The binder covered a largely helical surface at the C-terminal end of its target, a cyanobacterial IS204/IS1001/IS1096/IS1165 transposase zinc-finger domain-containing protein. All structures and outcomes described here were computed, not measured in an assay.

Target sequence: MASTRELKILTQLLNLEGIKVISFRQYKGLGIILQIESVSNESICPRCGIKTRQLHQNHKYIIKDLPWGEQQVFLEINKRQFKCKKCQKPFTEDLYFVAKRRKYTKRLANKTVKELLKSDIQTIAIKGNLTTGEIEKMLQDASRENTD

Starting binder sequence: DRDREIERELEEMREELKEYPGISEKEIEEVVEEARRKVKDWKLFFAQILIRNLAIRAKREAKARRQ

Here is the predicted structure of the unmutated complex.
């Protein structure tokens, strides 16, 4: 098990506000998996704006993040569903660092799109262990975010 | 006049691919239509990146068939 000091350092290196690293494991030939969780135990209903702590269920997700040098970095998180007290309907927490229905962080997507100015999709896919389809979705998302 | 610029980029891609060995006219039209469909609502800047990369993919596929 990683020490408390190691986990604190990893949390600082990860640099995602409100997120902490609770464990770490290394996959030979693939990279590092950081098990992360939110420091907050509550979420805000997108329909009502009311805070709730009532958990409904969890789903495990693995999300690719920026590499550390040549090491691939994966984030493993139990994405929480809460139940709104007022409307009595479940909702999935919003993870600000990953776009909806994406398995990579927004910052990885942003860096990847910038790299396309000097390279091509196939080269970047191989180097970053991404599919060409994922990179195309990164471009699509970037195009929509920059529509003023 | 984004739409006009996109069609210009697509025509340039079509002409570029016509000059590349091993790409049939049918394949060229398929790549051009794929590009048009994918960038339909994209800002020009990002559309140009995708169009360039689809041309690169088509050339690589043709080269691989010759080997």
């Amino acid at each position: 098990m990683a020490s408390t000091r190691e986990l604190k350092i990893l949390t600082q290196l990860l640099n995602l506000e409100g997120i902490k690293v609770i464990s770490f494991r290394q996959y030979k030939g693939l990279g590092i998996i950081l098990q992360i969780e939110s420091v907050s135990n509550e979420s805000i209903c997108p329909r009502c704006g009311i805070k709730t702590r009532q958990l409904h269920q969890n789903h495990k997700y693995i999300i690719k993040d920026l590499p550390w040098g040549e090491q691939q970095v994966f984030l493993e998180i139990n994405k929480r569903q809460f139940k709104c007290k007022k409307c009595q309907k479940p909702f999935t927490e919003d993870l600000y660092f990953v776009a909806k229905r994406r398995k990579y962080t927004k910052r990885l997507a942003n860096k990847t799109v910038k790299e396309l100015l000097k390279s091509d999709i196939q080269t970047i896919a191989i180097k970053g262990n991404l599919t060409t389809g994922e990179i195309e979705k990164m471009l699509q998302d970037a195009s929509r975010e920059n529509t003023d | 006049d984004r739409d006009r610029e996109i069609e210009r980029e697509l025509e340039e891609m079509r002409e570029e691919l016509k000059e590349y060995p091993g790409i049939s006219e049918k394949e060229i039209e398929e790549v051009v239509e794929e590009a048009r469909r994918k960038v339909k609502d994209w800002k020009l800047f990002f559309a140009q990146i995708l169009i360039r990369n689809l041309a690169i993919r088509a050339k690589r596929e043709a080269k691989a068939r010759r080997q």

The target surface combined a hydrophobic patch (V113, L116, L117, I121, L139 and A142) with polar borders, including S119, D120 and Q122 on one side and S143 and the N146–D148 tail on the other. The binder met it mainly through helix 3 and the preceding loop, while K38 in helix 2 formed a salt bridge with target E136. Below, residues numbered above 100 belong to the target and the rest to the binder. Each round mutated the working design, the best one up to that point.

Round 1 introduced R60I, which probably left the binder holding the target much less tightly. R60, in helix 3, had formed a salt bridge with target D120 and had both hydrogen-bonded to and rested against Q122. Isoleucine still touched Q122 but offered neither charge nor a side-chain donor, which likely explained the loss.

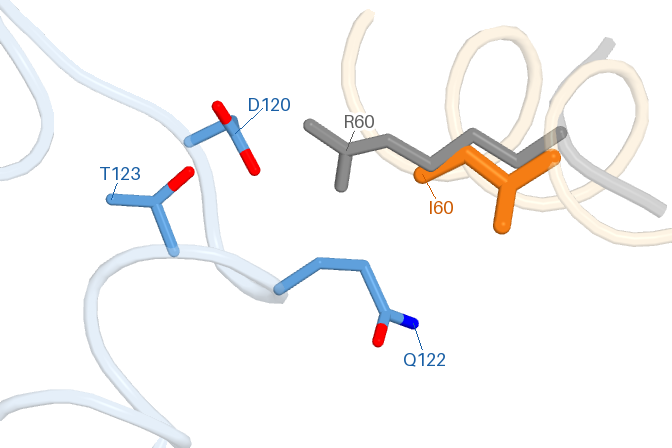
R60I beside target D120, Q122 and T123, with the old side chain in gray, the new one in orange and target residues in blue. These views use one predicted model apiece and draw its polar contacts as dashes; only those that persist from model to model count as bonds in the text.

Round 2 combined W42N, K43N and R52V, which were predicted to make a far poorer binder than the working design. In the loop, W42 had lain against target L139, Q140 and S143, and K43 had contacted S143, N146 and T147. R52, in helix 3, had hydrogen-bonded to the backbone of L116 and S119. The variant could not be placed reliably on the target, and no single mutation could be blamed.

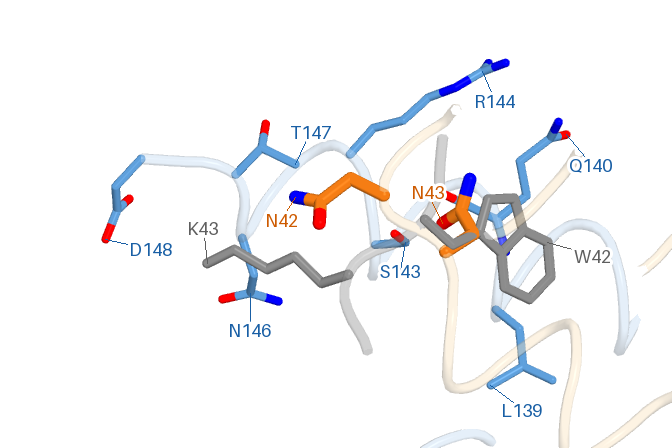
K43N and W42N, overlaid on the earlier design's pose, with target L139, Q140, S143, R144, N146, T147 and D148.

In round 3, W42Y alone yielded a much looser binder in the prediction. Its position on the target was again uncertain. Tyrosine is aromatic, but its smaller ring may have been unable to cover L139, Q140 and S143 as tryptophan had.

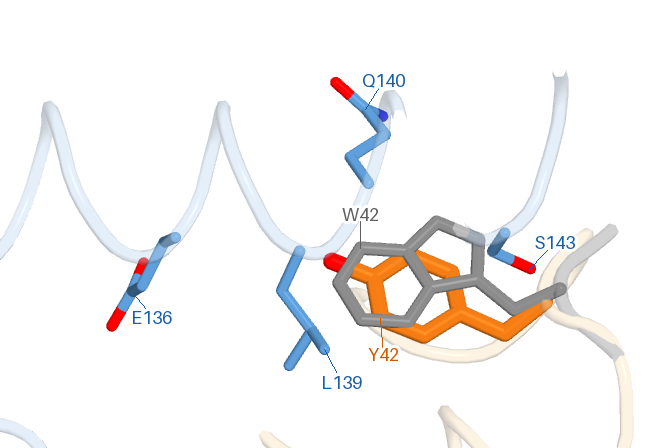
W42Y with target E136, L139, Q140 and S143.

The round 4 variant, E9T, behaved as an improved binder in the model. Neither glutamate nor threonine at this helix 1 position made steady contact with the target, so the contacts did not explain the gain. E9T entered the working design.

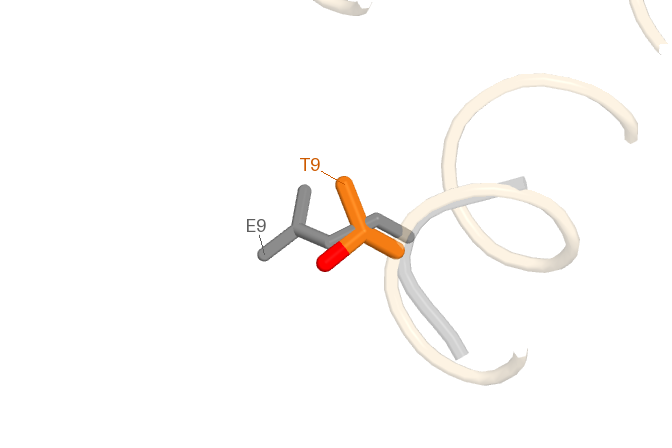
E9T, with no target residue near enough to be drawn.

Benchmarked against the new working design, the N53S variant of round 5 ranked lower for predicted binding. N53, in helix 3, had nestled against target D120 and I121 and hydrogen-bonded to the I121 backbone. Serine kept the packing but lost that bond, presumably because it was too short. The R60 bond to Q122 also disappeared, and added packing by K43 and I49 did not compensate.

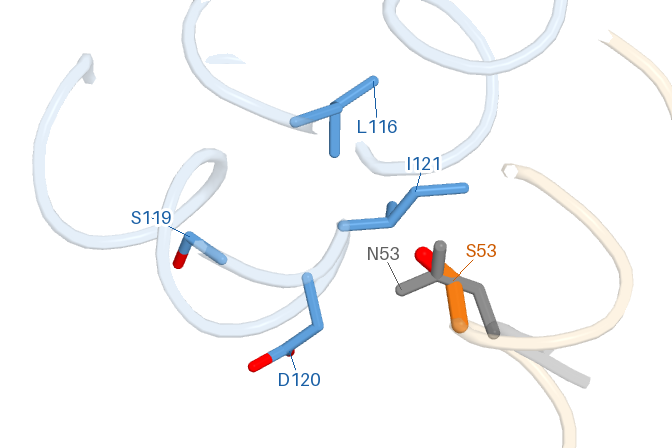
N53S with target L116, S119, D120 and I121.

In round 6, R60Y probably weakened binding by a wide margin. Tyrosine leaned on target Q122 but replaced neither the hydrogen bond to it nor the salt bridge with D120. K43, I49 and I56 gained packing, yet the result suggested that the polar contacts of arginine mattered more.

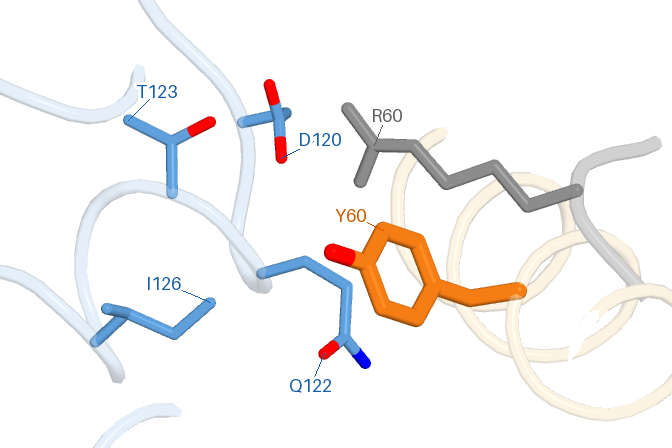
R60Y with target D120, Q122, T123 and I126.

Round 7 tested N53L, which was predicted to leave a far poorer binder. No dependable bound arrangement emerged. Leucine is close to asparagine in size but has no amide, so it could not have preserved the hydrogen bond to the backbone of target I121.

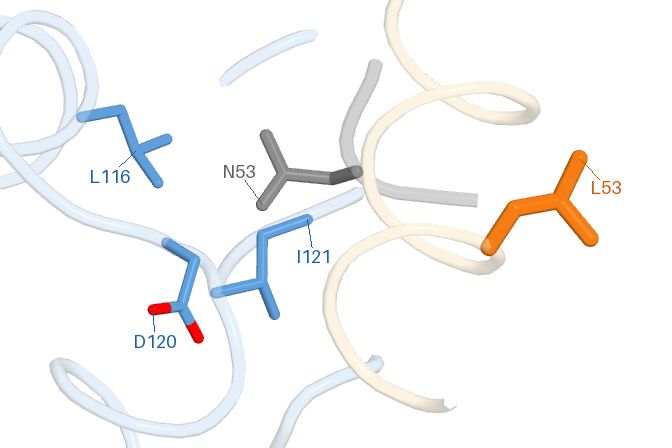
N53L, overlaid on the earlier design's pose, with target L116, D120 and I121.

I56R, applied in round 8, yielded much looser modelled binding. I56, in helix 3, had only grazed target D120. Arginine packed against that residue without forming a salt bridge, and although R60 gained packing on Q122, R52 lost its bond to the S119 backbone. A further long, positive side chain between R52 and R60 may have disturbed their arrangement.

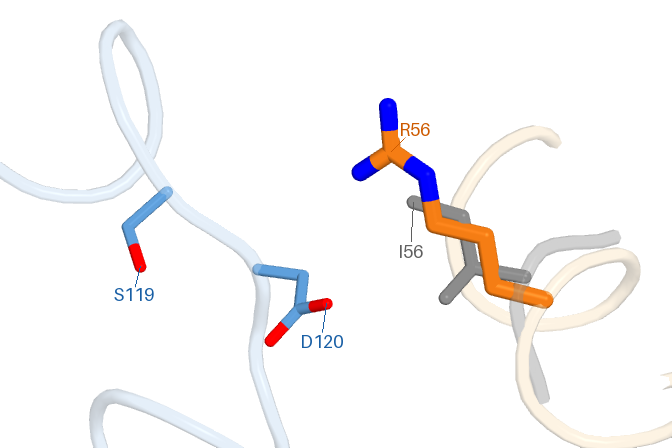
I56R with target S119 and D120.

Variant F46P, in round 9, behaved as a severely compromised binder in the prediction. F46 had rested on target V113, A142 and S143, whereas the variant had no well-defined placement. Proline removed the aromatic ring and may also have distorted the early part of helix 3.

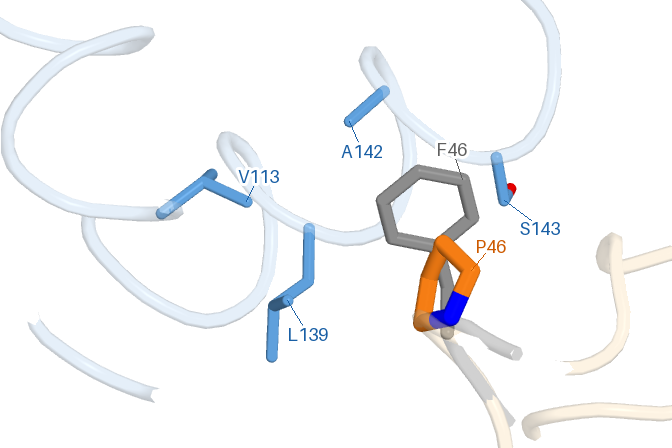
F46P with target V113, L139, A142 and S143.

In round 10, the R60Q variant ranked below the working design for computed binding. Glutamine touched target Q122 but made neither of arginine's polar contacts, while K43 gained packing on N146. The decline was smaller than with isoleucine or tyrosine, perhaps because a flexible polar side chain suited this border better. All three replacements had lost the salt bridge with D120.

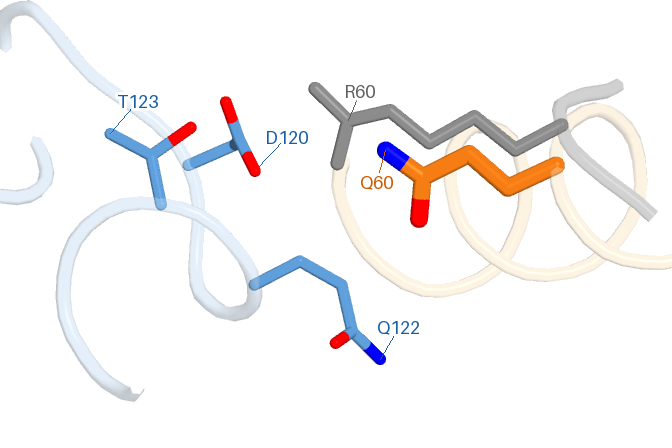
R60Q with target D120, Q122 and T123.

Round 11 brought together D1S, D41G and K43N, which probably left the binder gripping the target more tightly. Position 1 had no steady target contact before or after, and glycine gave up the marginal contact of loop residue D41 with target S143. N43 retained what lysine had provided: packing and a backbone hydrogen bond with S143, and a bond to the N146 backbone. These contacts did not explain the gain, and no mutation could be credited separately. All three were carried forward.

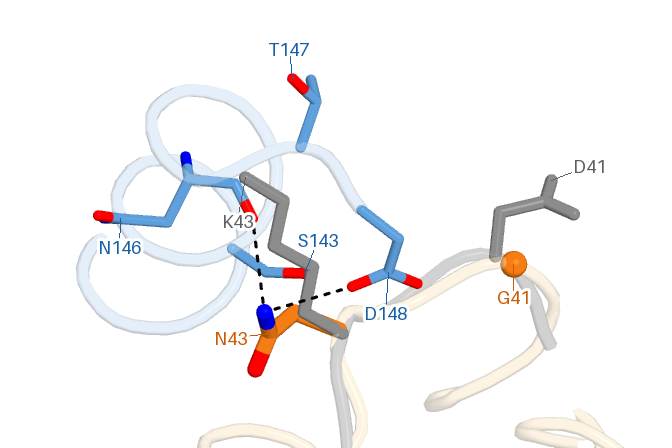
K43N and D41G with target S143, N146, T147 and D148.

In round 12, F46Y was predicted to make a better binder than the updated working design. Tyrosine preserved the ring's packing against target V113, A142, S143 and N146 and added a hydrogen bond to N146. Its hydroxyl plausibly suited a position where the hydrophobic patch met the polar tail. F46Y was retained.

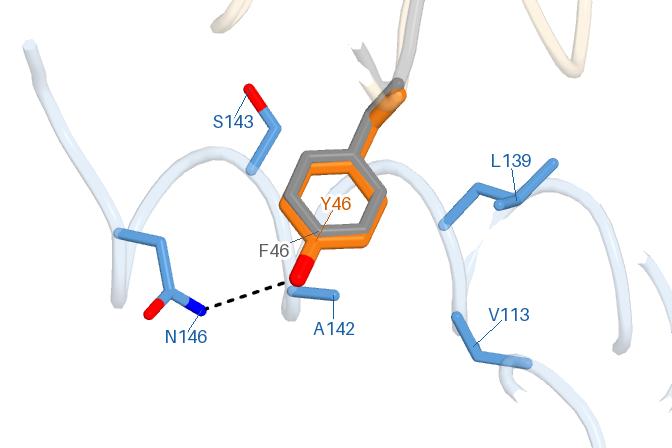
F46Y with target V113, L139, A142, S143 and N146.

W42F, applied in round 13, yielded a far looser binder in the model. Phenylalanine reached the same target residues as tryptophan, L139, Q140 and S143, and K38 gained packing on E136. However, neighboring N43 lost its packing on S143 and a hydrogen bond that it made to D148 in the working design. Together with W42Y, this suggested that the larger indole ring helped seat the loop.

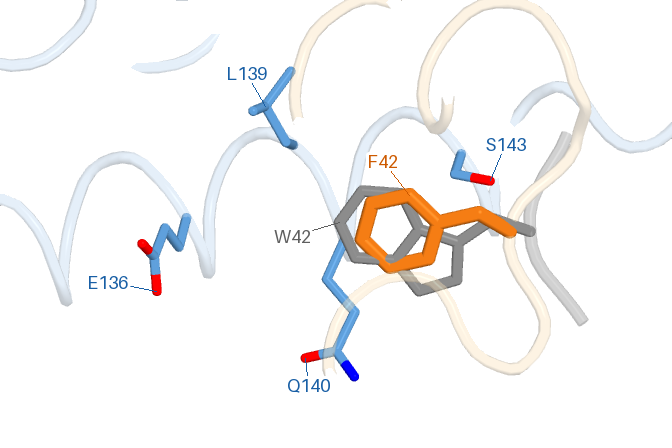
W42F with target E136, L139, Q140 and S143.

The round 14 variant, N53R, behaved as a badly compromised binder in the computation. Its placement on the target was unreliable. Arginine can donate hydrogen bonds, but it was probably too long for the space beside target D120 and I121. With serine and leucine also disfavored, the position appeared to need both the size and the polarity of asparagine.

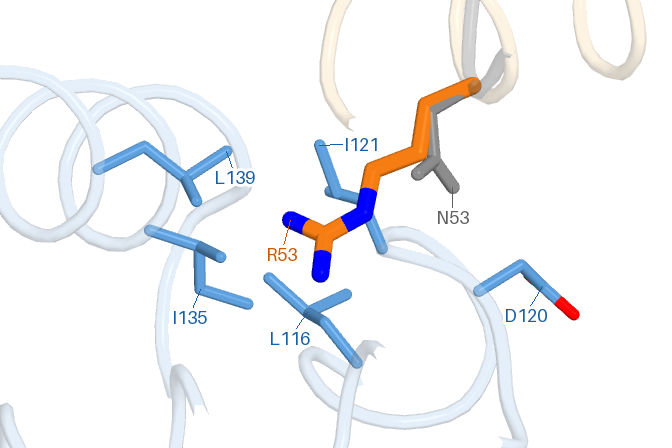
N53R, overlaid on the earlier design's pose, with target L116, D120, I121, I135 and L139.

Benchmarked against the working design in round 15, I49W ranked far lower for predicted binding. I49, in helix 3, had sat among target L116, L117 and L139. Tryptophan kept those contacts and extended to D120 and I121, while K38 and Y46 gained packing. But L50 lost contact with E136 and L139, and R52 lost its bond to the L116 backbone. The bulky ring seemed to push its neighbors off the target.

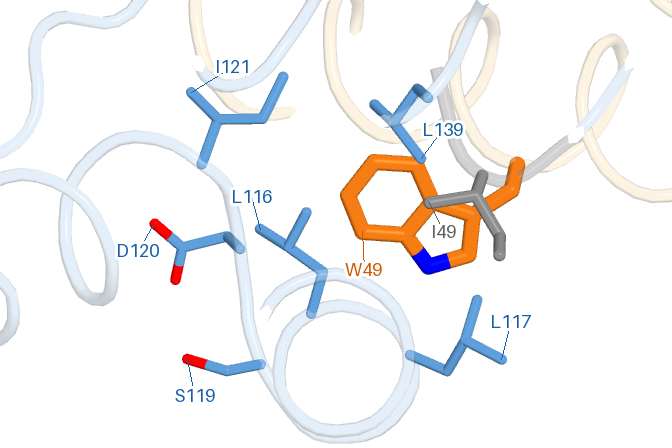
I49W with target L116, L117, S119, D120, I121 and L139.

Round 16 combined W42F, L44Q and L50F, which probably left binding much weaker. F42 and F50 touched the same target residues as their predecessors, with F50 on E136 and L139, while Q44 lost the faint contact of L44 with D148. As in round 13, N43 lost its S143 packing and D148 bond. W42F could therefore have accounted for the decline, leaving the effects of the two helix 3 mutations unresolved.

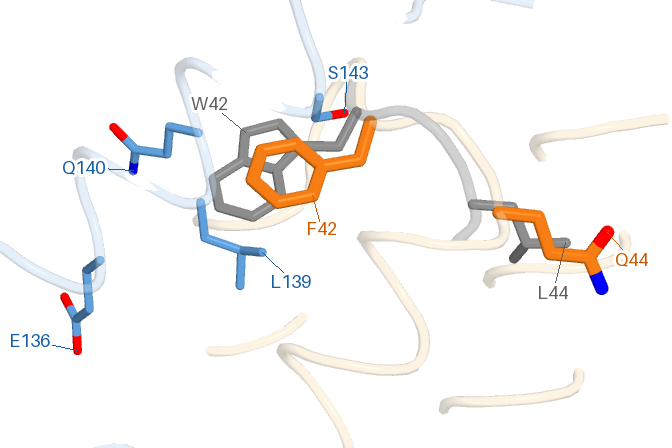
W42F and L44Q with target E136, L139, Q140 and S143.

In round 17, Y46V was predicted to leave a much poorer binder. The variant could not be positioned with confidence. Valine lacked the hydroxyl that had bonded to target N146 and was probably too short to span V113, A142 and S143.

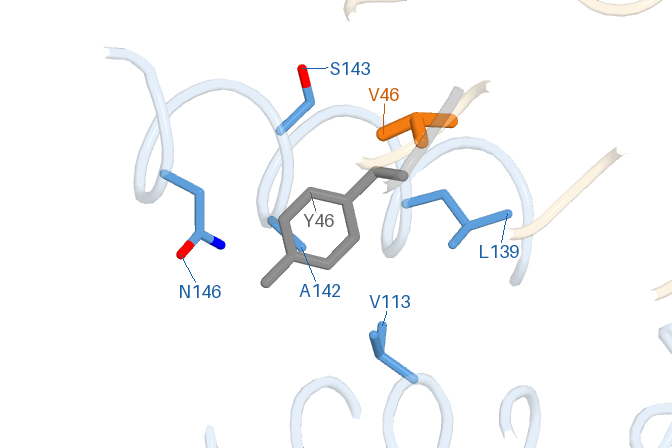
Y46V with target V113, L139, A142, S143 and N146.

Y46I, applied in round 18, yielded far looser predicted binding. Isoleucine kept contact with target A142 and S143 and picked up L139, but reached neither V113 nor N146, and N43 lost its bond to D148. Hydrophobicity alone appeared insufficient here without the reach of an aromatic ring.

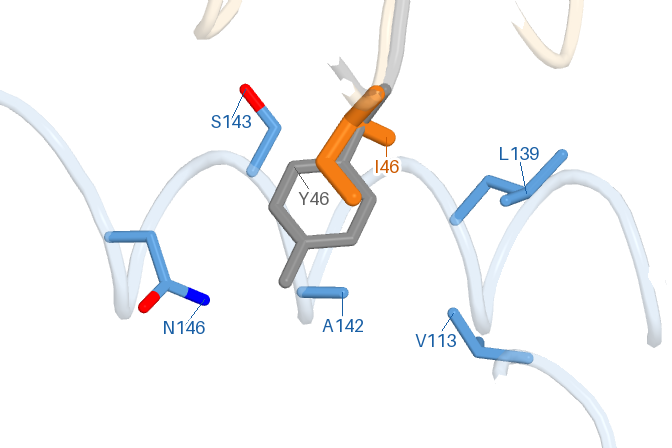
Y46I with target V113, L139, A142, S143 and N146.

The best design overall was the one established in round 12, carrying D1S, E9T, D41G, K43N and F46Y. It ranked far above the starting binder for predicted binding, and its interface was modelled with confidence.

Final binder sequence: SRDREIERTLEEMREELKEYPGISEKEIEEVVEEARRKVKGWNLFYAQILIRNLAIRAKREAKARRQ

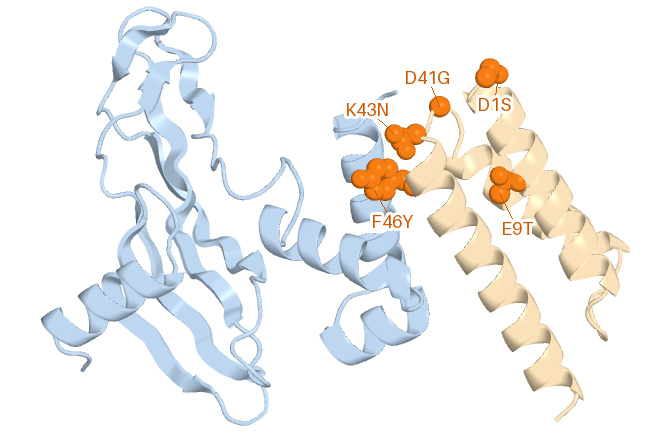
The final complex, with the target in pale blue, the binder in pale orange and side chains that differ from the start as orange spheres.

On this target, the predictions favored a closely fitted hydrophobic center. It called for tryptophan at binder position 42 over target L139, Q140 and S143, and an aromatic ring at 46 across V113, A142 and S143, preferably tyrosine bonding to N146. Isoleucine at 49 fitted among L116, L117 and L139. F45 and L50 completed this packing, although neither was tested alone.

At the borders, the predictions favored asparagine at 53 for the I121 backbone and arginine at 60 for D120 and Q122. The best design also used R52 against the L116 and S119 backbone, N43 along S143 and the tail, and K38 against E136, but their individual contributions were not isolated. The changes to avoid were smaller rings at 42, nonaromatic residues at 46, excess bulk at 49, arginine at 56, and replacements that gave up the polar contacts at 53 or 60. Extra packing did not make up for lost hydrogen bonds or salt bridges in these models.